# Fitting a minibinder to glutaredoxin

A tryptophan sits in a surface loop of glutaredoxin, between a tyrosine and an arginine. This patch is the target site for a helical minibinder of 94 residues. Every structure here, and every gain, loss or tie, is computed rather than measured.

Target sequence: MNEPAQARVRLYSRPGCHLCDEARVVVEGVCAELGERYDEVDIDGDPELTHRFGEEIPVTFVDGRQHDYWRVDADRLRRALAR

Starting binder: QNYKVFLRILKGMDKEKAINLAKRLLELEKELVEEGKPPWMIKQYLYSVAEKAMKAEGVSYDDLNELKEEIKGLSVEEIREMIEEVLKKIEAMQ

Co-folded model of the target and the binder:
Amino acid sequence: MNEPAQARVRLYSRPGCHLCDEARVVVEGVCAELGERYDEVDIDGDPELTHRFGEEIPVTFVDGRQHDYWRVDADRLRRALAR
Amino acid sequence: QNYKVFLRILKGMDKEKAINLAKRLLELEKELVEEGKPPWMIKQYLYSVAEKAMKAEGVSYDDLNELKEEIKGLSVEEIREMIEEVLKKIEAMQ
Repeated sequence: MNEPAQARVRLYSRPGCHLCDEARVVVEGVCAELGERYDEVDIDGDPELTHRFGEEIPVTFVDGRQHDYWRVDADRLRRALAR
Repeated sequence: QNYKVFLRILKGMDKEKAINLAKRLLELEKELVEEGKPPWMIKQYLYSVAEKAMKAEGVSYDDLNELKEEIKGLSVEEIREMIEEVLKKIEAMQ
């Protein structure tokens, strides 16, 4: 199995989360624009992630560092990825 | 004084719109609590409604980020207290 290039953006989310759906649209759009990839992690499958992020989802990480929570701004995400 | 960012943002808005937003947030919190929504969902909806109204009034992204940091870690009850206290202050303004 060949893995694609590593995802620079990670979106922590859960089912039924409306802000997660909105953040996904922004992340997906910026990543497509810049030729980057994102992955998404459902926190409901992990008690540690739920404890850590459950009040703040969606949480966006860029290159392993927490970038934003609840919302993601397209311009800020572009700048973070330009590094 | 607690809740400086929320107060600052509402003071910079049209007074009637700020009062209406604060009252709308209190009604929404009450409805979501009565519906049994989990705290994470209640906070999400409250922020979403506030953010959309504040953006429509020209509030900057930086101010909205400061607001998120101010309410980070607050319980739903503490957020309700914040809205109630700030509403009283805004209503008292001339």

The tryptophan is the target's Trp70. Each round makes replacements in the parent sequence, meaning the best binder so far.

## Round 1

In binder helix 4, Lys68 forms a salt bridge with target Asp68, hydrogen-bonds to Tyr69 and rests against Tyr69 and Trp70. Binder Glu69 grazes target Tyr69. How does K68G with E69Q change predicted affinity?

Result: It probably lowers it, so the parent stays. The variant cannot be placed reliably on the target. Losing lysine's contacts may be responsible, and glycine also tends to loosen helices.

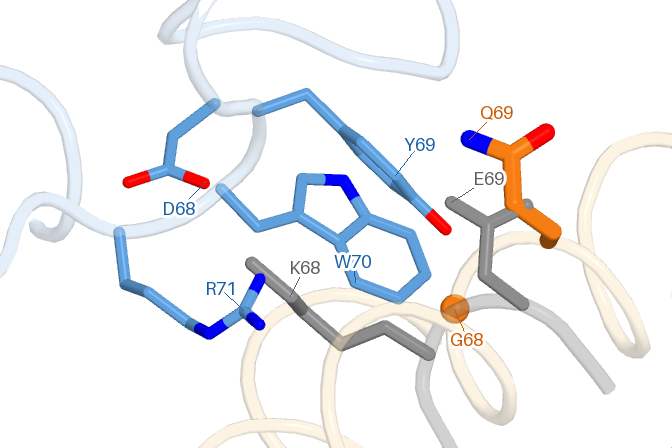
K68G and E69Q, with old side chains gray, new ones orange, and target Asp68, Tyr69, Trp70 and Arg71 blue. The close-ups each come from a single predicted structure, whose polar contacts are dashed; the text goes by what most predictions agree on, which may be fewer bonds.

## Round 2

Gln44, in binder helix 3, touches target Leu19 and hydrogen-bonds to the Ile57 backbone, while binder Lys68 pairs with target Asp68. Q44M with K68E: keep or toss?

Result: Toss; predicted binding worsens greatly. No dependable binding arrangement emerges. Methionine cannot make glutamine's hydrogen bond, and glutamate would plausibly repel Asp68.

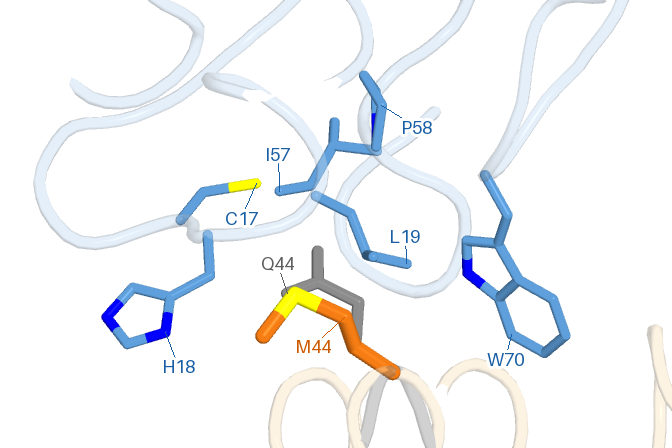
Q44M overlaid on the parent's pose, near target Leu19, Ile57 and Trp70.

## Round 3

Ser48, in binder helix 3, only brushes target Leu19 and Arg71. Does S48T strengthen the binder's modelled hold?

Result: Yes, predicted binding strengthens, and S48T enters the parent sequence. Thr48 leans on target Arg71, perhaps helped by its extra methyl group. Binder Tyr47 also reaches Arg71 and binder Glu69 hydrogen-bonds to target Tyr69, though some contacts elsewhere lapse.

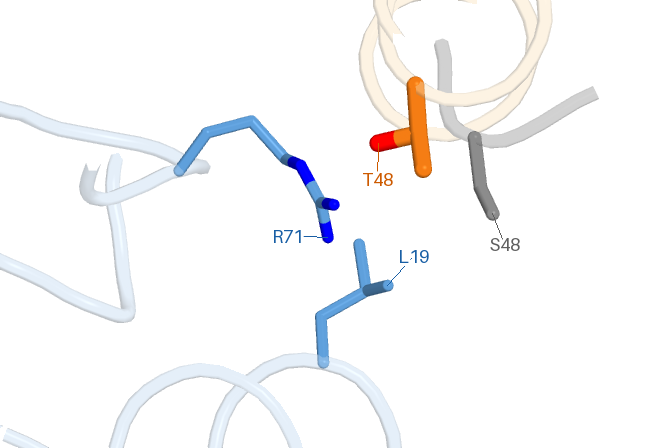
S48T with target Leu19 and Arg71.

## Round 4

Binder Lys43, in helix 3, lies against target Trp70, and binder Glu69 hydrogen-bonds to target Tyr69. Does K43R with E69D impair predicted binding?

Result: Yes, it is predicted to, and the pair is dropped. Both contacts survive, and Arg43 adds a salt bridge to target Glu55, so the contacts do not explain the decline.

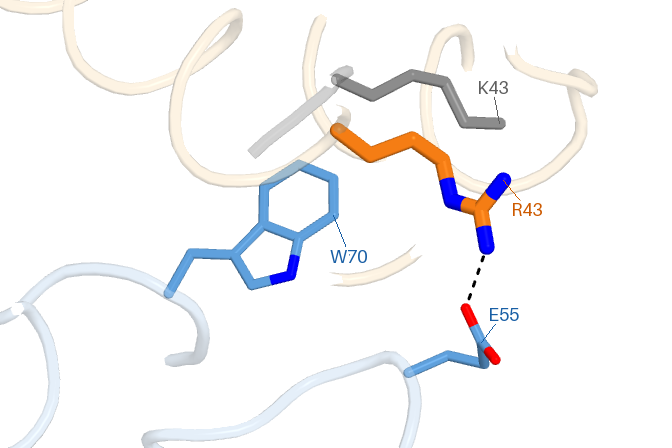
K43R with target Glu55 and Trp70.

## Round 5

Binder Gln44 touches target Leu19 and Trp70 and bonds to the Ile57 backbone. One turn along, binder Tyr47 covers target Trp70 and Arg71. Does the Q44S, Y47F variant show enhanced computed affinity?

Result: Yes, computed affinity is enhanced, and both replacements carry forward. Ser44 keeps only the Trp70 contact, while Phe47 keeps both of tyrosine's. Binder Trp40 gains target Arg14 and Ile57, and target Arg71 trades binder Thr48 for Tyr61. Binder Lys52 loses its salt bridge to target Glu22 but escapes Arg71's like charge. Smaller side chains may let the helix settle better, though neither replacement is tested alone.

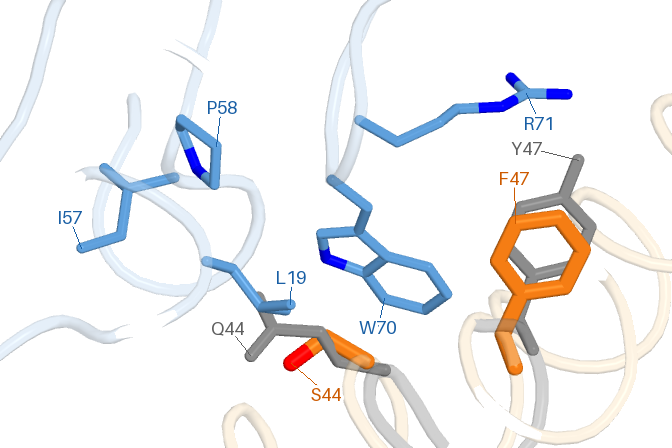
Q44S and Y47F with target Leu19, Ile57, Trp70 and Arg71.

## Round 6

Binder Trp40, in helix 3, spans target Arg14, Glu55 and Ile57. How does W40N change predicted affinity?

Result: It probably lowers it, so Trp40 stays. Asn40 reaches only Glu55, presumably being too small to cover the same surface.

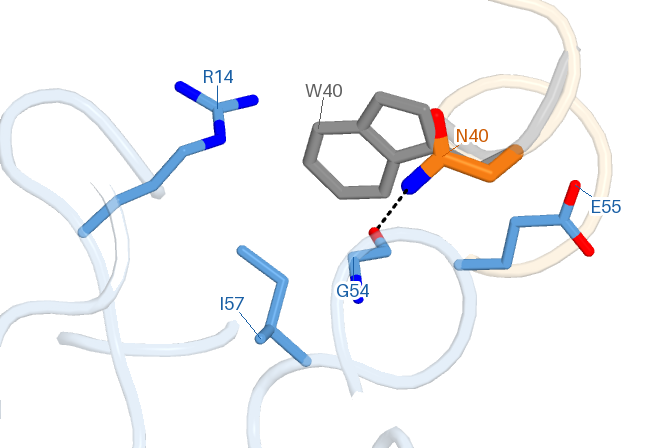
W40N with target Arg14, Glu55 and Ile57.

## Round 7

Binder Glu69 now makes only glancing contact with target Tyr69. E69Q: keep or toss?

Result: Either; predicted binding is about the same, and the parent is retained. Gln69 is just as peripheral, suggesting that charge matters little here.

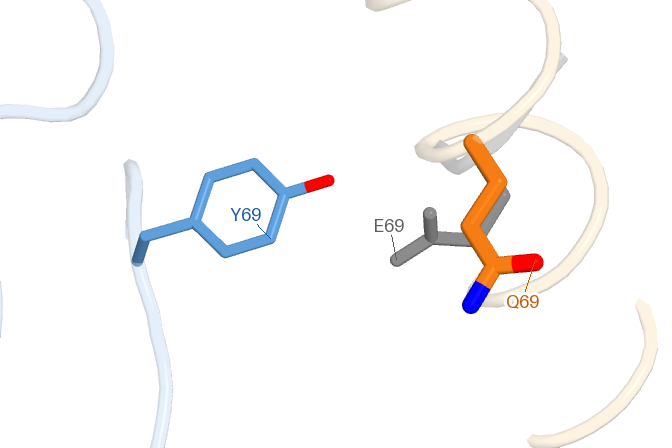
E69Q with target Tyr69.

## Round 8

Binder Lys68 pairs with target Asp68 and runs along Tyr69, Trp70 and Arg71. Binder Lys72 pairs with target Glu56 and touches Tyr69 and Trp70. Does K68I with K72N strengthen the modelled hold?

Result: No, predicted binding gets far weaker, and the parent stands. The binder's placement becomes uncertain, plausibly because neither new side chain can form a salt bridge.

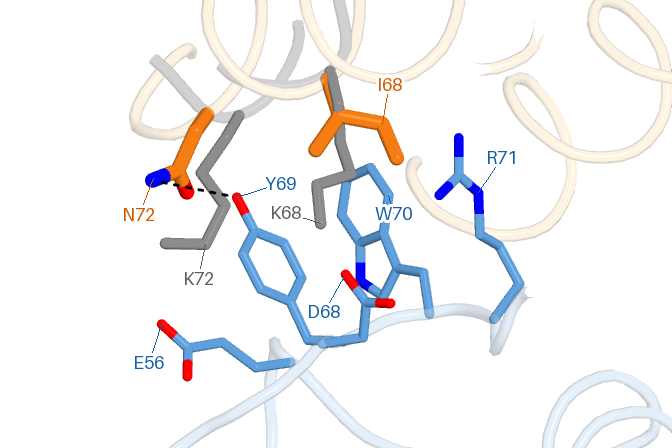
K68I and K72N with target Glu56, Asp68, Tyr69 and Trp70.

## Round 9

Binder Ile71, in helix 4, sits against target Trp70. Does I71T impair predicted binding?

Result: Yes, the predicted loss is large, so Ile71 stays. Thr71 hardly reaches Trp70, and binder Lys72 also loses touch with it. The ring appears to prefer a larger, nonpolar neighbour here.

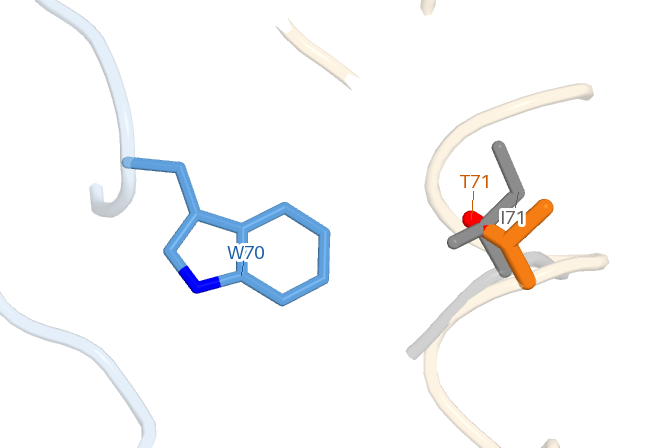
I71T with target Trp70.

## Round 10

Binder Ser44 and Phe47 both meet target Trp70, and Phe47 also meets target Arg71. Does the S44W, F47E variant show enhanced computed affinity?

Result: No, computed affinity is greatly diminished, and both are discarded. No trustworthy complex forms. The added tryptophan may crowd the site, while glutamate puts a charge where an aromatic ring lay.

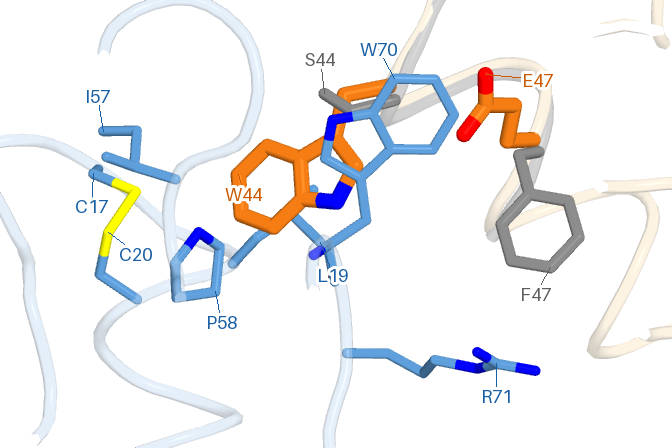
S44W and F47E overlaid on the parent's pose, near target Leu19, Ile57, Trp70 and Arg71.

## Round 11

Ala22, in binder helix 2, has no lasting contact with the target. How does A22L change predicted affinity?

Result: It probably leaves it unchanged, and the parent stays. Binder Glu69 now rests on target Tyr69, but Leu22 remains outside the interface, which likely explains the tie.

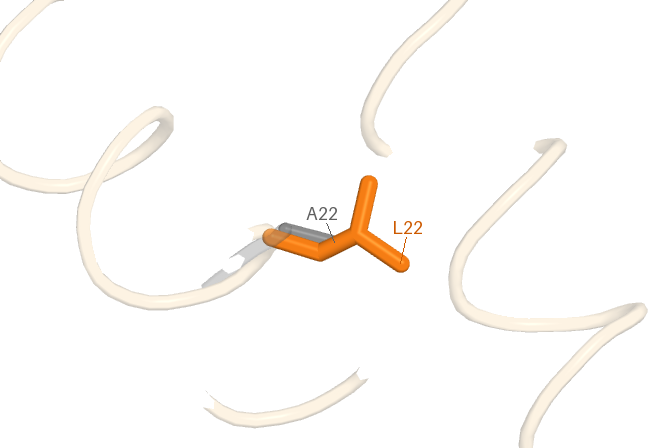
A22L, with no target residue near enough to draw.

## Round 12

Binder Tyr61, in helix 4, hydrogen-bonds to target Asp68, Arg71 and Arg76 and lies against Asp73 and both arginines. Y61T: keep or toss?

Result: Toss; predicted binding worsens sharply. Thr61 makes no stable contact, and binder Lys72 slips off target Trp70. Threonine has a hydroxyl too, but apparently lacks the reach that the ring provides.

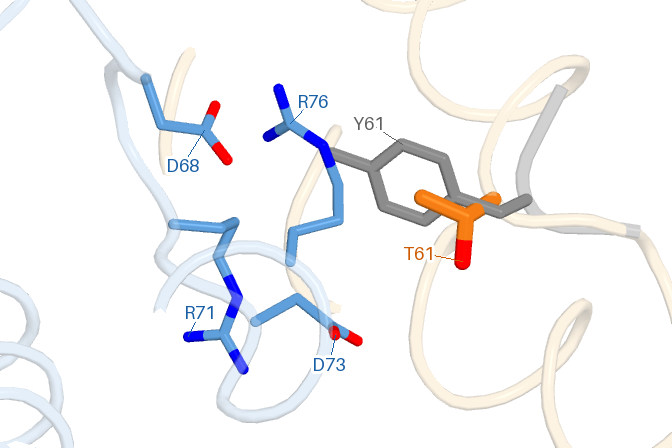
Y61T with target Asp68, Arg71, Asp73 and Arg76.

## Round 13

Binder Glu51, in helix 3, forms a salt bridge with target Arg71, as binder Lys68 does with target Asp68. Does E51A with K68A strengthen the modelled hold?

Result: No, predicted binding is far weaker, so neither is kept. The binder finds no convincing position, probably because alanines cannot replace those charge pairs.

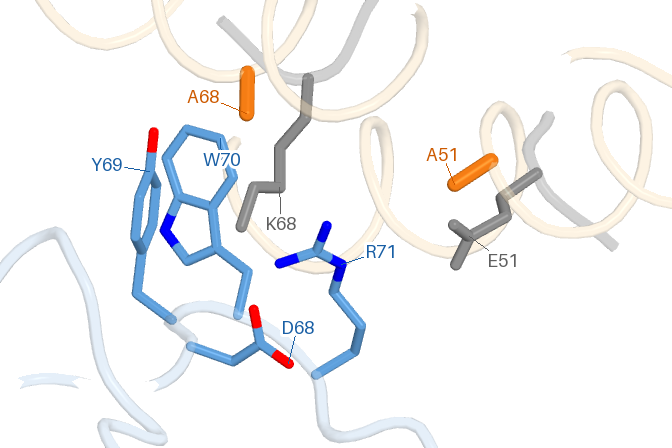
E51A and K68A with target Asp68, Tyr69, Trp70 and Arg71.

## Round 14

Binder Phe47 covers target Trp70 and Arg71, while binder Lys55, further along helix 3, pairs with target Asp73. Does F47V with K55A impair predicted binding?

Result: Yes, the predicted loss is severe, and the parent stands. Val47 touches only Trp70, and Ala55 has no steady partner. Binder Ile71 and Lys72 lose Trp70 as well. A new salt bridge from binder Lys43 to target Glu55 seems too little to compensate.

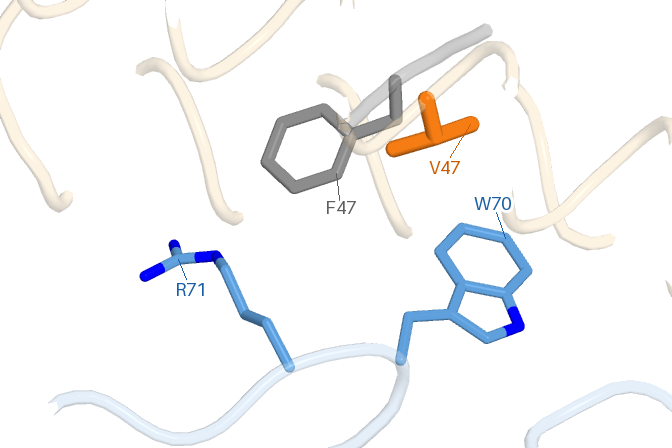
F47V with target Trp70 and Arg71.

## Round 15

Binder Phe47, lying across target Trp70 and Arg71, is now replaced alone. Does the F47I variant show enhanced computed affinity?

Result: No, computed affinity is much diminished, so Phe47 stays. Ile47 keeps Trp70 but misses Arg71. Again binder Lys72 loses Trp70 and binder Lys43 pairs with target Glu55. Hydrophobicity alone seems insufficient: a flat ring probably spans both target residues better than a branched chain.

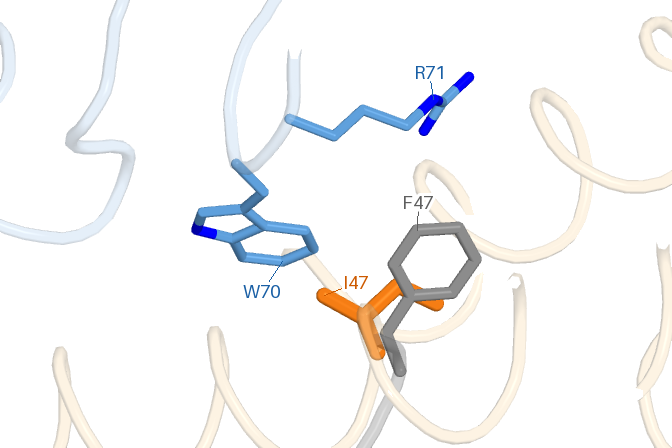
F47I with target Trp70 and Arg71.

## Round 16

Gly12, in binder helix 1, has no steady target partner, whereas binder Glu51 pairs with target Arg71. How does G12Q with E51G change predicted affinity?

Result: It probably lowers it greatly, and both are dropped. The complex cannot be modelled with confidence. A lost salt bridge and a glycine within helix 3 are plausible causes, though G12Q may contribute.

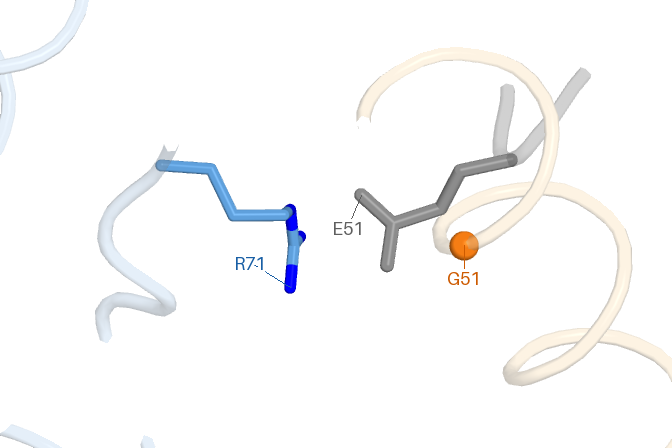
E51G with target Arg71.

## Round 17

Binder Lys55 pairs with target Asp73, and binder Asn65, in helix 4, hydrogen-bonds to target Arg71. K55R with N65I: keep or toss?

Result: Toss; predicted binding is far worse. Arg55 keeps the salt bridge but brings positive charge near Arg71, and Ile65 loses contact. Binder Phe47 and Lys68 also stop packing against Arg71, so disturbing that arginine's surroundings may be the cost.

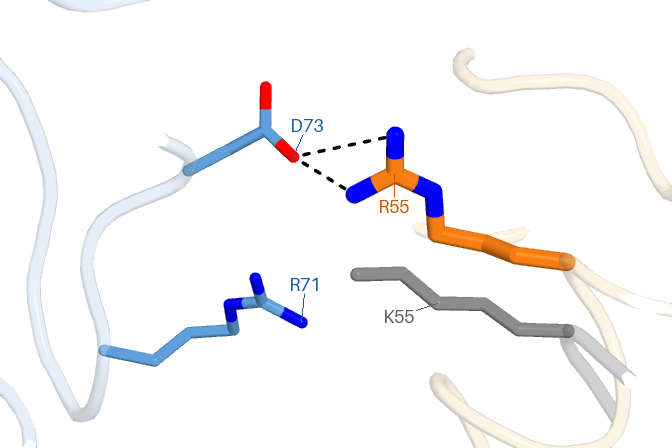
K55R with target Arg71 and Asp73.

## Round 18

Binder Asn65 bonds to target Arg71, and binder Lys68 contacts the target from Asp68 through Arg71. Does N65E with K68A strengthen the modelled hold?

Result: No, predicted binding weakens greatly, and the parent stays. Ala68 touches only target Tyr69, while Glu65 loses the hydrogen bond and approaches target Asp68. That aspartate swaps a positive partner for a negative neighbour, a likely penalty.

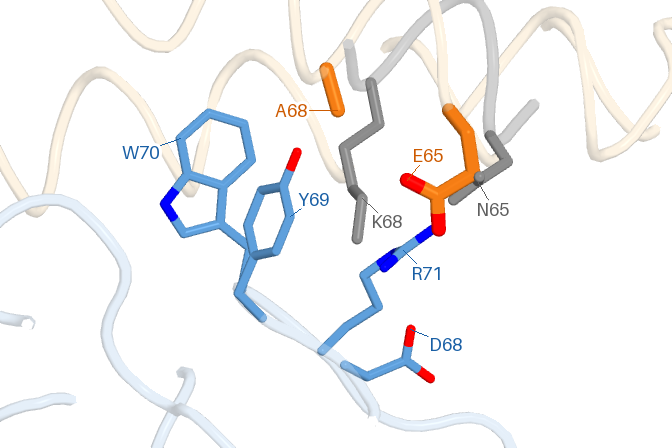
N65E and K68A with target Asp68, Tyr69, Trp70 and Arg71.

## Round 19

Binder Thr48 now rests on target Leu19, and binder Glu69 skims target Tyr69. Does T48S with E69D impair predicted binding?

Result: No, predicted binding improves, and both are kept. Ser48 still touches Leu19, Asp69 hydrogen-bonds to Tyr69, and binder Lys52 regains its salt bridge with target Glu22. These polar links may explain the gain, but context seems to matter: threonine beats serine in round 3, and E69D belongs to a losing pair in round 4.

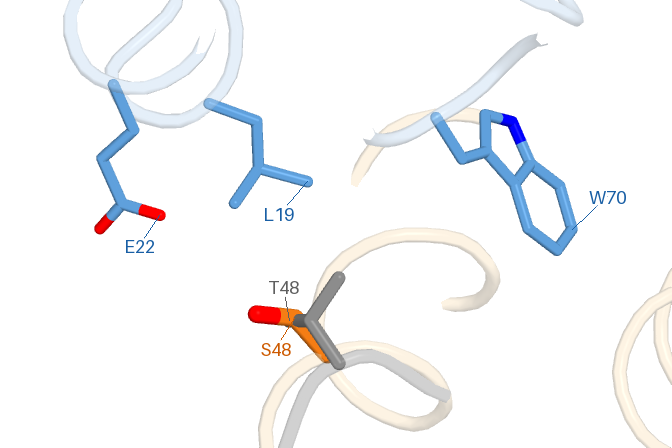
T48S with target Leu19, Glu22 and Trp70.

## What this target wants

The round 19 variant is the best overall. It differs from the start by Q44S, Y47F and E69D, has a confidently modelled interface, and is predicted to bind far better.

Final binder: QNYKVFLRILKGMDKEKAINLAKRLLELEKELVEEGKPPWMIKSYLFSVAEKAMKAEGVSYDDLNELKDEIKGLSVEEIREMIEEVLKKIEAMQ

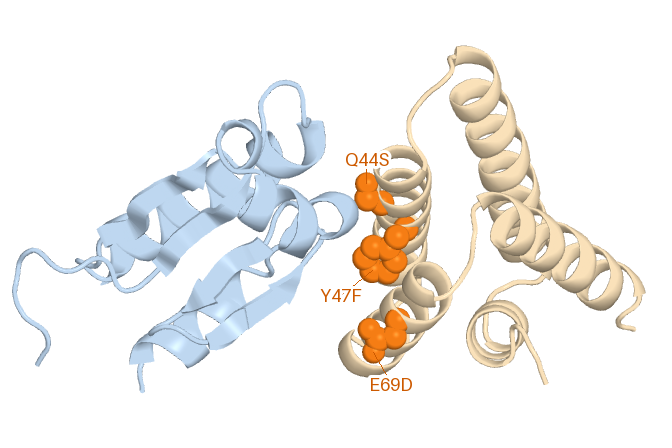
The final complex, with the target pale blue, the binder pale orange and side chains that differ from the start as orange spheres.

The predictions favor surrounding target Trp70 and Arg71 with binder helices 3 and 4. Single replacements give the clearest evidence: the binder does best with an aromatic ring at 47, nonpolar isoleucine at 71, a far-reaching tyrosine at 61 and a broad tryptophan at 40.

They also favor complementary polar partners, although this evidence comes from paired replacements. Binder Lys68, Lys72 and Lys55 meet target Asp68, Glu56 and Asp73 respectively, while binder Glu51 and Asn65 hold target Arg71. The best design has small serines at 44 and 48 and a hydrogen-bonding aspartate at 69.

The predictions argue against shrinking the aromatic side chains, putting branched residues at 47, stripping the salt bridges at binder positions 51 and 68, and adding like charges beside target Asp68 or Arg71.